Mutating a minibinder against a Paenibacillus EngC GTPase domain-containing protein

Target, an EngC GTPase domain-containing protein from Paenibacillus: MDLKILGWNDLWEQQWTRLDRKDTVPARVIGDFGHKYLVTTAFSADIWAEMTGKLQHELHNRSFFPAIGDWVAVQRLEGEERVIIHGILDRKTCISRQGAGSVTHEQIIAANVDTLFIVCALNNDFNVRRIERYLIMAWNSGVNPVILLSKADLCLDVNERLRLIQEASIDVPLHVISAHNN

Starting minibinder: MLVFFKEDDGFFLVVVFHSKNGKDVMPKKFRRFIEELKEKDDDDDLLEDLEEVFEVILEIVESS

This is the structural model for those sequences.
Amino acid sequence: MDLKILGWNDLWEQQWTRLDRKDTVPARVIGDFGHKYLVTTAFSADIWAEMTGKLQHELHNRSFFPAIGDWVAVQRLEGEERVIIHGILDRKTCISRQGAGSVTHEQIIAANVDTLFIVCALNNDFNVRRIERYLIMAWNSGVNPVILLSKADLCLDVNERLRLIQEASIDVPLHVISAHNN
Amino acid sequence: MLVFFKEDDGFFLVVVFHSKNGKDVMPKKFRRFIEELKEKDDDDDLLEDLEEVFEVILEIVESS
């Protein structure tokens, strides 16, 4: 698999060259299960990965742990169906939520995201203030947000709801979706 | 690459990592997400709506 399909580019290649870790290859994190991760490599679309004990010990805050979208240096083990994470490339961007009621308030959703889709149904769950919070999250993270409003066929006042969102989301792409109005 | 996050109160976040030439991986991830929702929520109208959302996401991603 060509890593360029996963977003590998000259910026990552420059970091990779400076990292200069022997016997490792680049991988992208696609799943986060705490101390166990799912990664994509040039030789496997999905393979289990774990940090070395050394790397895990060196990282003091879970916000520094690998997250979905991170590029990591992995070591392939002969005869094993897993890889070992030895390092994490510097993040370009990071989307996080603030955790409630803890000393560590930041909760990483994903790193190095190109586009964030905010999907909200036009029903009783519609909430402009929640959309605004997601837009602020994207803005602070340097990520391009897009709003998708679904179930428009069930909404009696679509234009009024559109006005509310457009006042809150100047220059943010917005799409209205209806399963019955294809 | 495409990753879905189910939020509370009917919101979803979909994060996209580099869209070009990723078409074959995106449908597989979407199908797995739909299968997980079917086990929790048996709403066929919701599932059809999410398929339309996915197609719109693919169009936007390809045009970027």
């Amino acid at each position: 698999m060509d890593l360029k399909i996963l977003g590998w580019n000259d910026l990552w290649e420059q970091q990779w060259t400076r990292l200069d870790r022997k016997d490792t290859v680049p991988a992208r994190v696609i799943g986060d299960f705490g101390h166990k991760y799912l990664v994509t490599t040039a030789f496997s679309a999905d393979i289990w990965a774990e940090m070395t004990g050394k790397l895990q010990h060196e990282l003091h805050n879970r916000s520094f742990f690998p997250a979905i979208g991170d590029w990591v240096a992995v070591q392939r083990l002969e005869g094993e169906e897993r890889v070992i994470i030895h390092g994490i490339l510097d993040r370009k961007t990071c989307i996080s939520r603030q955790g409630a009621g803890s000393v560590t308030h930041e909760q990483i959703i994903a790193a190095n995201v190109d586009t964030l889709f905010i999907v909200c149904a036009l029903n009783n769950d519609f909430n402009v203030r929640r959309i605004e919070r997601y837009l602020i999250m994207a803005w602070n993270s340097g990520v391009n947000p897009v709003i998708l409003l679904s179930k428009a066929d069930l909404c009696l006042d679509v234009n009024e709801r559109l006005r509310l969102i457009q006042e809150a989301s100047i220059d943010v792409p917005l799409h209205v979706i209806s399963a019955h109005n294809n | 690459m495409l990753v879905f996050f189910k939020e509370d109160d009917g919101f979803f976040l979909v994060v996209v990592f580099h869209s070009k030439n990723g078409k074959d991986v995106m449908p597989k991830k979407f199908r797995r997400f739909i299968e997980e929702l079917k086990e929790k929520d048996d709403d066929d109208d919701l599932l059809e709506d999410l398929e339309e959302v996915f197609e719109v996401i693919l169009e936007i991603v390809e045009s970027s």

Every structure here, and every verdict on whether binding rises, falls or holds steady, is computed rather than measured.

Problem 1. The starting design is the first parent, meaning the best design so far. In its second strand, Phe12 and Val14 form backbone hydrogen bonds with target Val119 and Phe117, respectively, and Phe12 also lies against Val119. What do F12E and V14L do?

Solution. They are predicted to impair binding. No reliable complex emerges, so contacts cannot explain the result, though a charge beside hydrophobic Val119 is plausibly unfavorable.

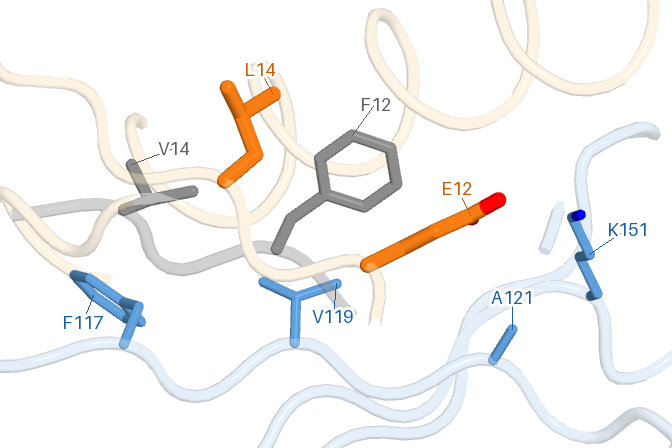
F12E and V14L near target Phe117 and Val119, with old side chains gray, new ones orange and target residues blue. Here and below, any dashes link polar atoms that lie close in one sampled model; the discussion ignores those that don't recur across predictions.

Problem 2. The binder's strand residue Phe17 touches target Arg28, Ile68, Gly69, Asn112 and Val113, while its helical Asp49 hydrogen-bonds to Ser150 and meets Lys151. How do F17R and D49A fare?

Solution. Predicted affinity decreases, and the binder's placement is uncertain. Trading a well-surrounded ring for a positive charge near target Arg28 may be costly, as may losing the hydrogen bond.

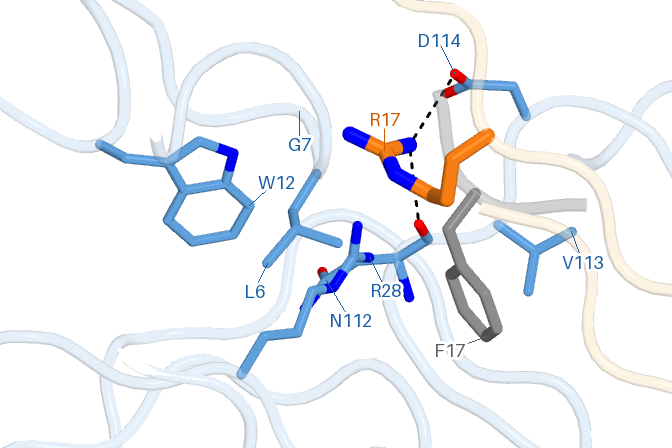
F17R near target Arg28, Asn112 and Val113.

Problem 3. Glu7, in the binder's first strand, forms a salt bridge with target Arg97 and a hydrogen bond with Tyr134. Binder Leu13 rests against Leu116, Ile118 and Tyr134. What follows from E7I and L13N?

Solution. The pair is predicted to be severely damaging. There is no trustworthy pose, but both mutations seem mismatched: isoleucine cannot make the polar bonds, and asparagine suits a hydrophobic patch poorly.

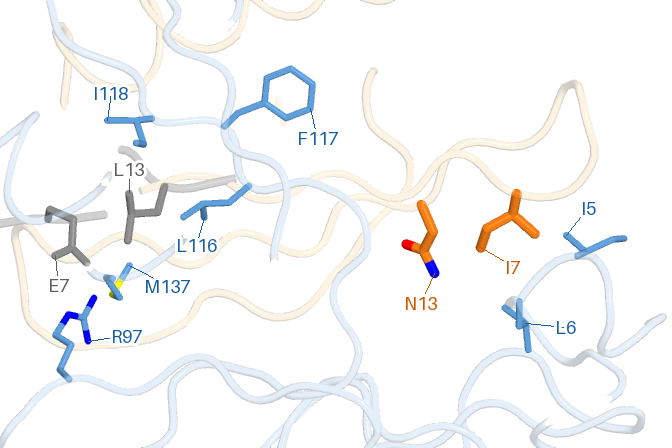
E7I and L13N, laid onto the earlier design's pose, near target Arg97, Leu116 and Ile118.

Problem 4. The binder's strand residue Gly10 grazes target Val119, Ala121 and Asp125, and its helical Val53 contacts Val119 and Ile177. What is the effect of G10L and V53E?

Solution. They are predicted to be tolerated, scoring about level with the parent, which is retained. The pose shifts. Leu10 meets target Cys120, Arg130 and Tyr134, while Glu53 hydrogen-bonds to the Lys151 backbone. Binder Phe11 loses Ile118 and Cys120, so gains and losses may cancel.

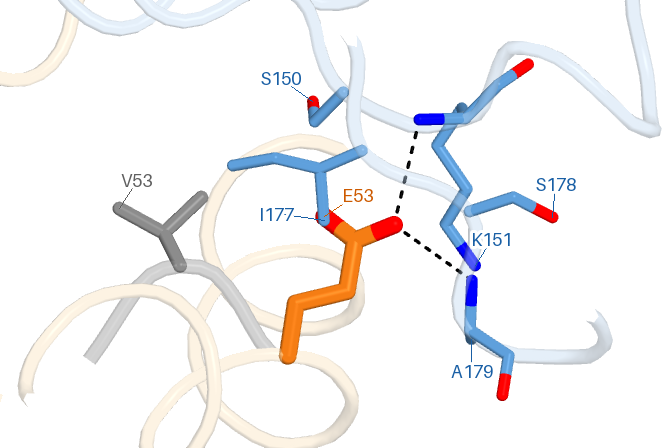
V53E near target Ser150, Lys151 and Ile177, with the old binder laid onto the new pose.

Problem 5. Binder Glu7 bonds with target Arg97 and Tyr134, and Phe12 lies against Val119. Do E7D and F12W help?

Solution. The variant is a poorer predicted binder. Asp7 keeps the Tyr134 hydrogen bond but loses the salt bridge, probably for lack of reach. Trp12 preserves the Val119 contacts, yet its bulk may disturb the strand, since neighboring Phe11 and Leu13 lose target Ile118 and Leu116, respectively.

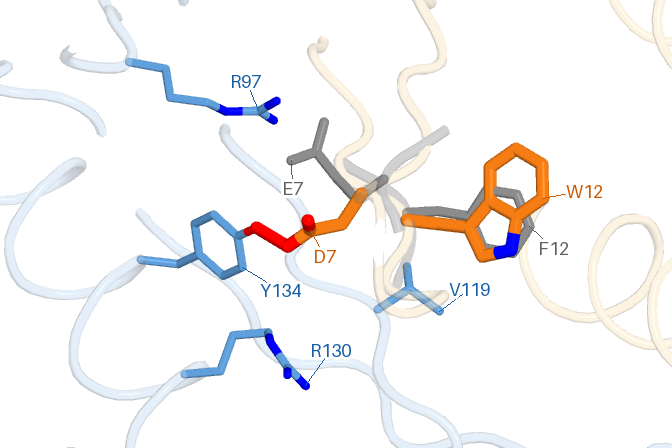
E7D and F12W near target Arg97, Val119 and Tyr134.

Problem 6. Binder Phe12 pairs with target Val119, while Lys29, in the binder's first helix, only brushes Ile30. What happens with F12L and K29M?

Solution. Predicted affinity increases, and this design becomes the parent. Leu12 keeps both backbone and side-chain contact with Val119, so a ring appears unnecessary. Met29 and binder Val3 now meet target Ile30. The added hydrophobic contact may help, although neither mutation is tested alone.

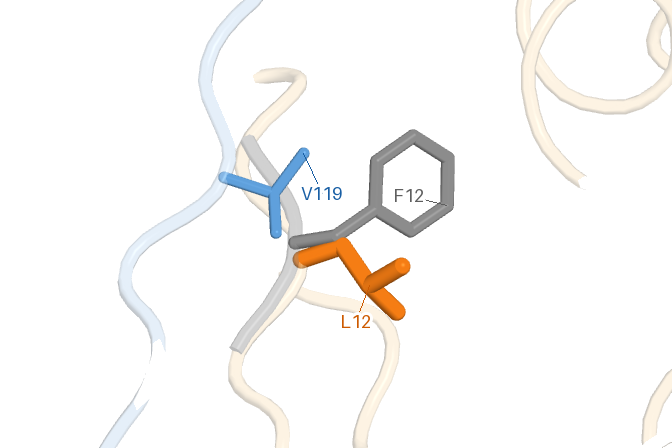
F12L beside target Val119.

Problem 7. Binder Gly10 skims the target around Val119 and Asp125, and Leu13 contacts Ile118 and Tyr134. How do G10D and L13R compare with the parent?

Solution. The variant scores below it. Asp10 forms a salt bridge with target Arg130, but binder Asp9 loses its own, making this just an exchange. Arg13 finds no lasting partner, suggesting that the hydrophobic patch does not accommodate its charge.

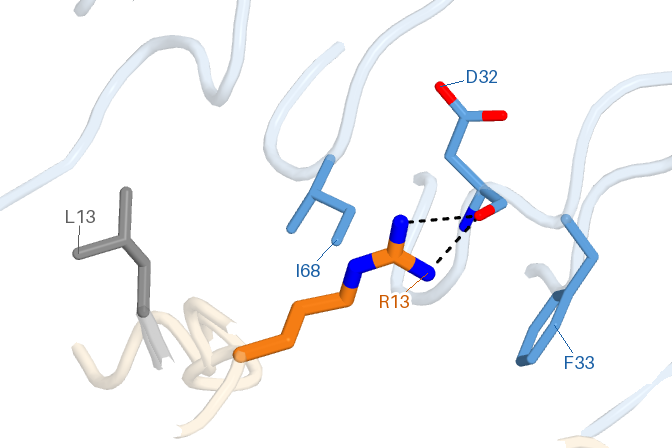
L13R with target Asp32, Phe33 and Ile68, the old binder laid onto the new pose.

Problem 8. Along the binder's second strand, Leu12 touches target Val119, and Leu13 touches Ile118 and Tyr134. What do L12I and L13V bring?

Solution. These mutations are predicted to be damaging. Ile12 retains the backbone bond but loses side-chain contact with Val119, and Val13 trades Ile118 for Leu116. Branching next to the backbone generally suits strands, but here it may fit the target less well than leucine's shape.

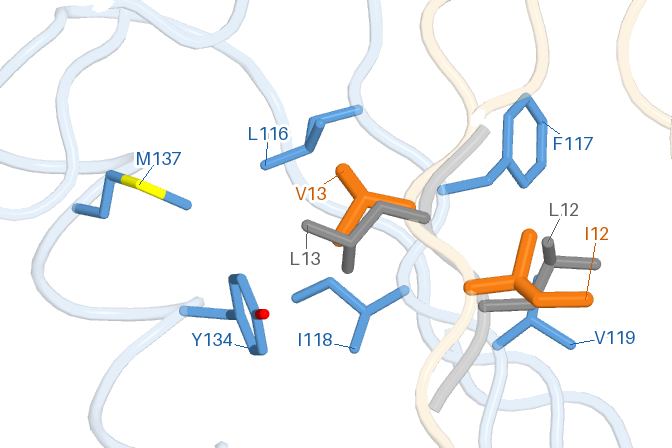
L12I and L13V near target Leu116, Val119 and Tyr134.

Problem 9. In the binder's second helix, Glu52 touches target Ala179 and hydrogen-bonds to its backbone, while Ile57 sits against Phe117 and Leu148. How do E52F and I57F turn out?

Solution. Predicted affinity decreases sharply. Without a dependable pose the cause stays open, but the rigid rings may be too bulky to fit between helix and target.

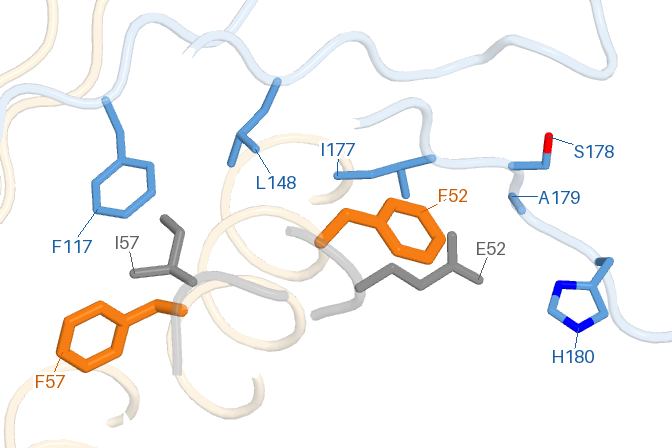
E52F and I57F, laid onto the earlier design's pose, near target Phe117, Leu148 and Ala179.

Problem 10. Binder Leu13 meets target Ile118 and Tyr134, and Phe17 nestles among Arg28, Ile68, Gly69, Asn112 and Val113. What results from L13I and F17Q?

Solution. Together they are predicted to impair binding. Ile13 keeps leucine's contacts and adds Leu116, whereas Gln17 offers only a hydrogen bond to Arg28. Losing the ring's broad contact is the likelier cause, consistent with step 2.

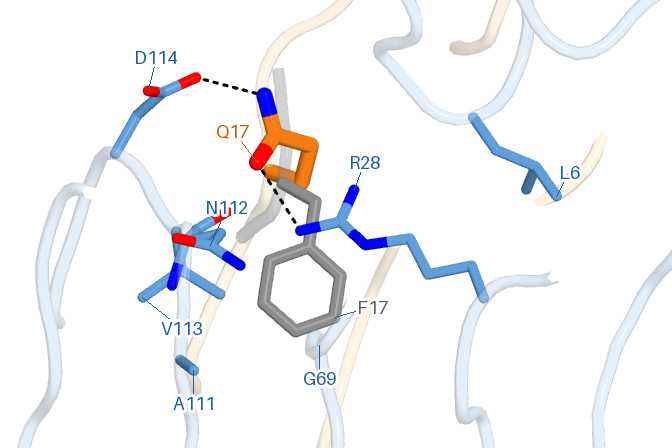
F17Q near target Arg28, Gly69, Asn112 and Val113.

Problem 11. The binder's loop residue Asn21 hardly reaches target Ile5. Its Asp49 has a hydrogen bond to Ser150 and a salt bridge to Lys151. Are N21V and D49I advantageous?

Solution. No, the design is a poorer predicted binder. Val21 gains contact with Ile5, but Ile49 merely leans on Lys151. The lost polar bonds probably outweigh the hydrophobic gain.

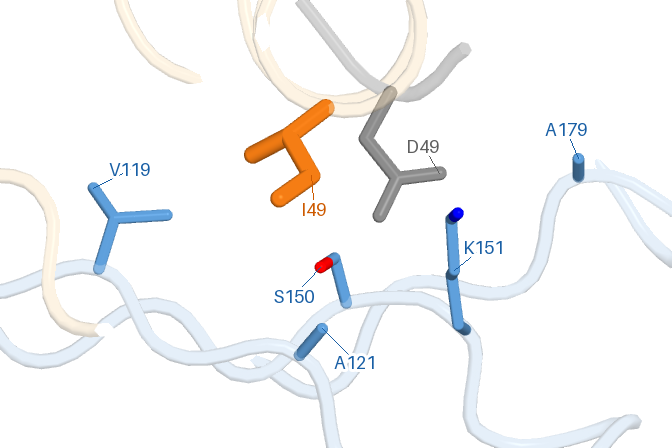
D49I near target Ser150 and Lys151.

Problem 12. Val15, in the binder's second strand, contacts target Ala110 and Val113, and Val56, in its second helix, contacts Ile177. What do V15L and V56K change?

Solution. They are predicted to improve binding, and both pass into the new parent. Leu15 exchanges Ala110 for Leu116, while Lys56 spans His175 and Ile177. Longer side chains may cover these surfaces better, with lysine using its hydrocarbon stem. The gain comes despite binder Met29 and Val3 losing target Ile30.

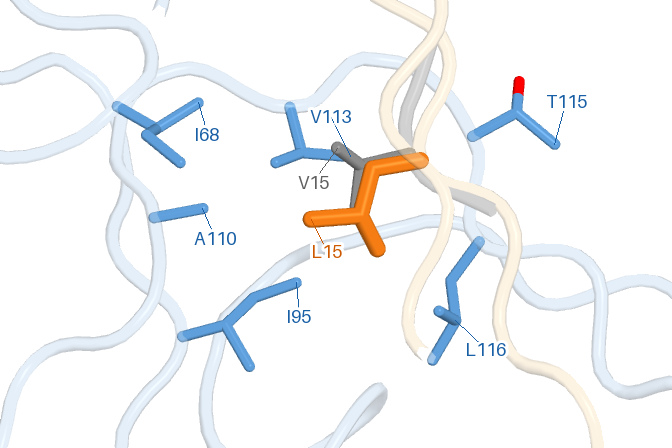
V15L near target Ala110, Val113 and Leu116.

Problem 13. The backbone of the binder's loop residue Asp8 hydrogen-bonds to target Arg130, and Leu15 lies against Val113 and Leu116. How do D8S and L15K perform?

Solution. The variant scores far below the parent. Ser8 holds no consistent contact, Lys15 scarcely meets the target, and binder Asp9 loses its Arg130 salt bridge. A charge probably suits the hydrophobic site at position 15 poorly, though the loop change may contribute.

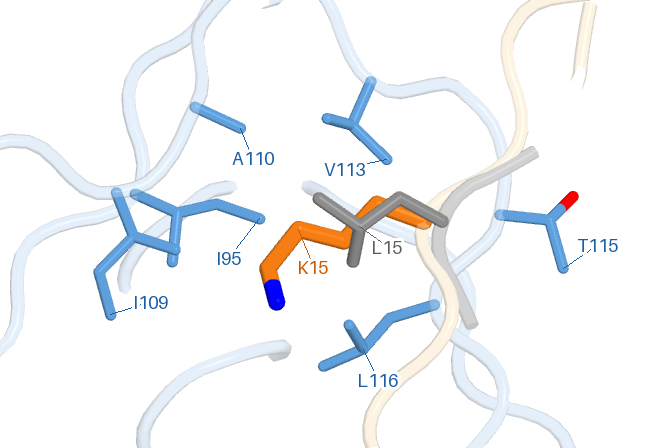
L15K near target Val113, Thr115 and Leu116.

Problem 14. The binder's strand residue Phe11 is surrounded by target Ile118, Cys120, Asn127, Arg130, Ile131 and Tyr134. Its Asp49 touches Ser150 and forms a salt bridge with Lys151. What comes of F11Y and D49A?

Solution. Predicted affinity decreases. Tyr11 hydrogen-bonds to the Asn127 backbone but loses Ile118 and Ile131, as though the hydroxyl keeps the ring from settling into the pocket. Ala49 gives up the salt bridge, so either mutation could be responsible.

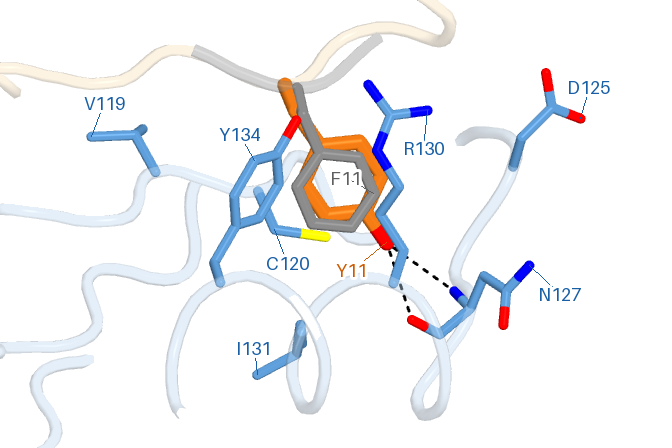
F11Y near target Cys120, Asn127, Ile131 and Tyr134.

Problem 15. Binder Leu13 contacts target Leu116, Ile118 and Tyr134, while Asp49 pairs with Lys151 beside Ser150. What is the outcome of L13W and D49Y?

Solution. The variant is a much poorer predicted binder. Trp13 reaches Ile109 and Met137 but loses Ile118, and binder Glu7 parts from Tyr134, which suggests crowding. Tyr49 hydrogen-bonds to Ser150 but cannot replace the salt bridge.

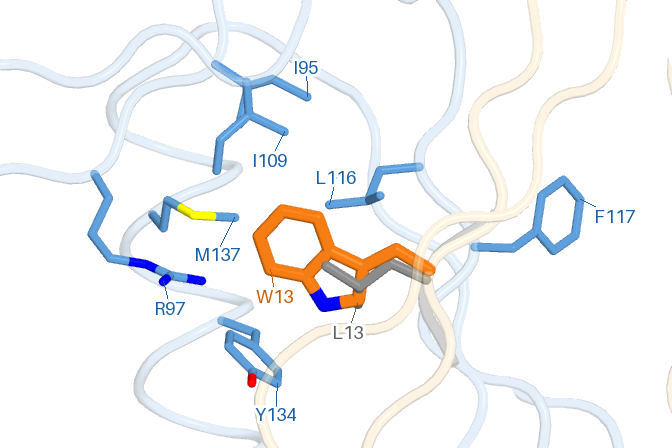
L13W near target Ile109, Leu116, Tyr134 and Met137.

Problem 16. Binder Phe11 fills the pocket lined by target Ile118, Ile131 and Tyr134, and Leu12 rests on Val119. What if F11Y is combined with L12V?

Solution. The combination is predicted to be highly damaging. Tyr11 bonds to the Asp125 and Asn127 backbones but leaves those lining residues. Val12, like isoleucine earlier, keeps only the backbone bond to Val119. The drop exceeds that in step 14, perhaps because adjacent anchors loosen together.

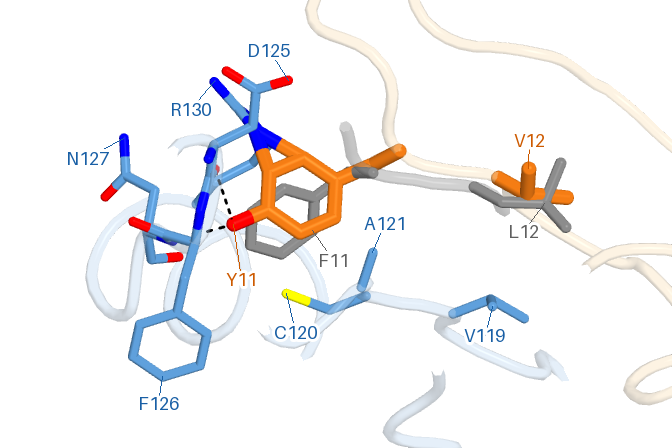
F11Y and L12V near target Val119, Asp125 and Asn127.

Problem 17. Val3, in the binder's first strand, touches target Ile68, and Leu13 touches Leu116, Ile118 and Tyr134. Where do V3A and L13M leave the design?

Solution. Predicted affinity is essentially unchanged, and the parent stays. Ala3 largely withdraws from Ile68, while Met13 keeps Leu116 and Tyr134 and swaps Ile118 for Met137. Flexible, hydrophobic methionine seems a workable stand-in for leucine.

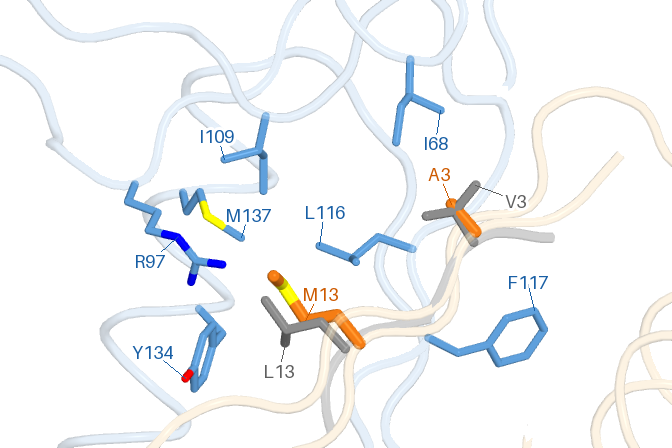
L13M and V3A near target Ile68, Leu116, Tyr134 and Met137.

Problem 18. The binder's loop residue Lys20 has no persistent target partner, and its helical Glu52 touches target Ala179. What do K20E and E52L do?

Solution. They are predicted to be advantageous, and both are kept. Glu20 makes a backbone-to-backbone hydrogen bond with target Lys4, and binder Val25 gains Ile5. Leu52 covers Ile177 as well as Ala179. A better-seated loop and wider hydrophobic contact may both contribute.

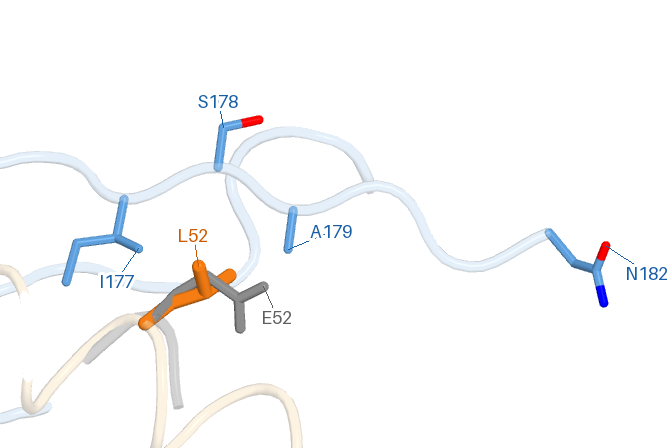
E52L near target Ile177 and Ala179.

This design is the best overall. It carries F12L, V15L, K20E, K29M, E52L and V56K, and is a far better predicted binder than the start, with a confidently modelled interface.

Final minibinder: MLVFFKEDDGFLLVLVFHSENGKDVMPKMFRRFIEELKEKDDDDDLLEDLELVFEKILEIVESS

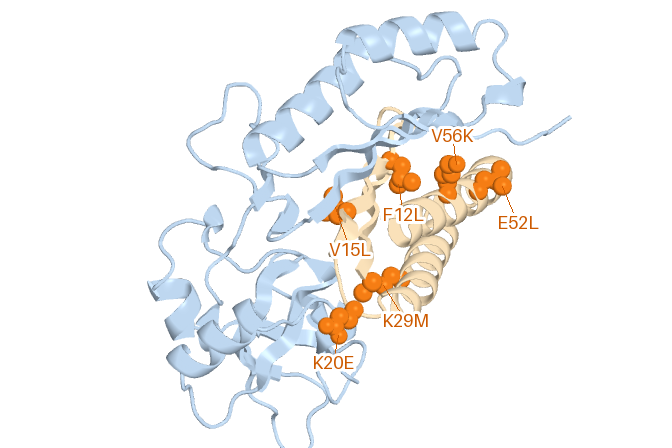
The final complex, with the target pale blue, the binder pale orange and side chains that differ from the start as orange spheres.

Because mutations come in pairs, preferences at single positions are inferences. The predictions favor a binder strand whose backbone pairs with the target between Asp114 and Val119. Along it they favor phenylalanine at 11 for the Ile118 and Ile131 pocket, leucine at 12 against Val119, leucine or methionine at 13 by Leu116 and Tyr134, leucine at 15 by Val113, and phenylalanine at 17 by Ile68.

Around this core, they favor acidic binder residues facing basic target ones: Glu7 with Arg97, Asp9 with Arg130, and Asp49 with Ser150 and Lys151. The binder's second helix does best with Leu52 and Lys56 over target Ile177, and Ile57 against Phe117 and Leu148, while its Glu20 loop meets the target at Lys4.

The predictions argue against charged or polar side chains at the strand's hydrophobic positions, tyrosine at 11, valine or isoleucine at 12, tryptophan at 12 or 13, phenylalanines at 52 and 57 together, and replacing Glu7 or Asp49.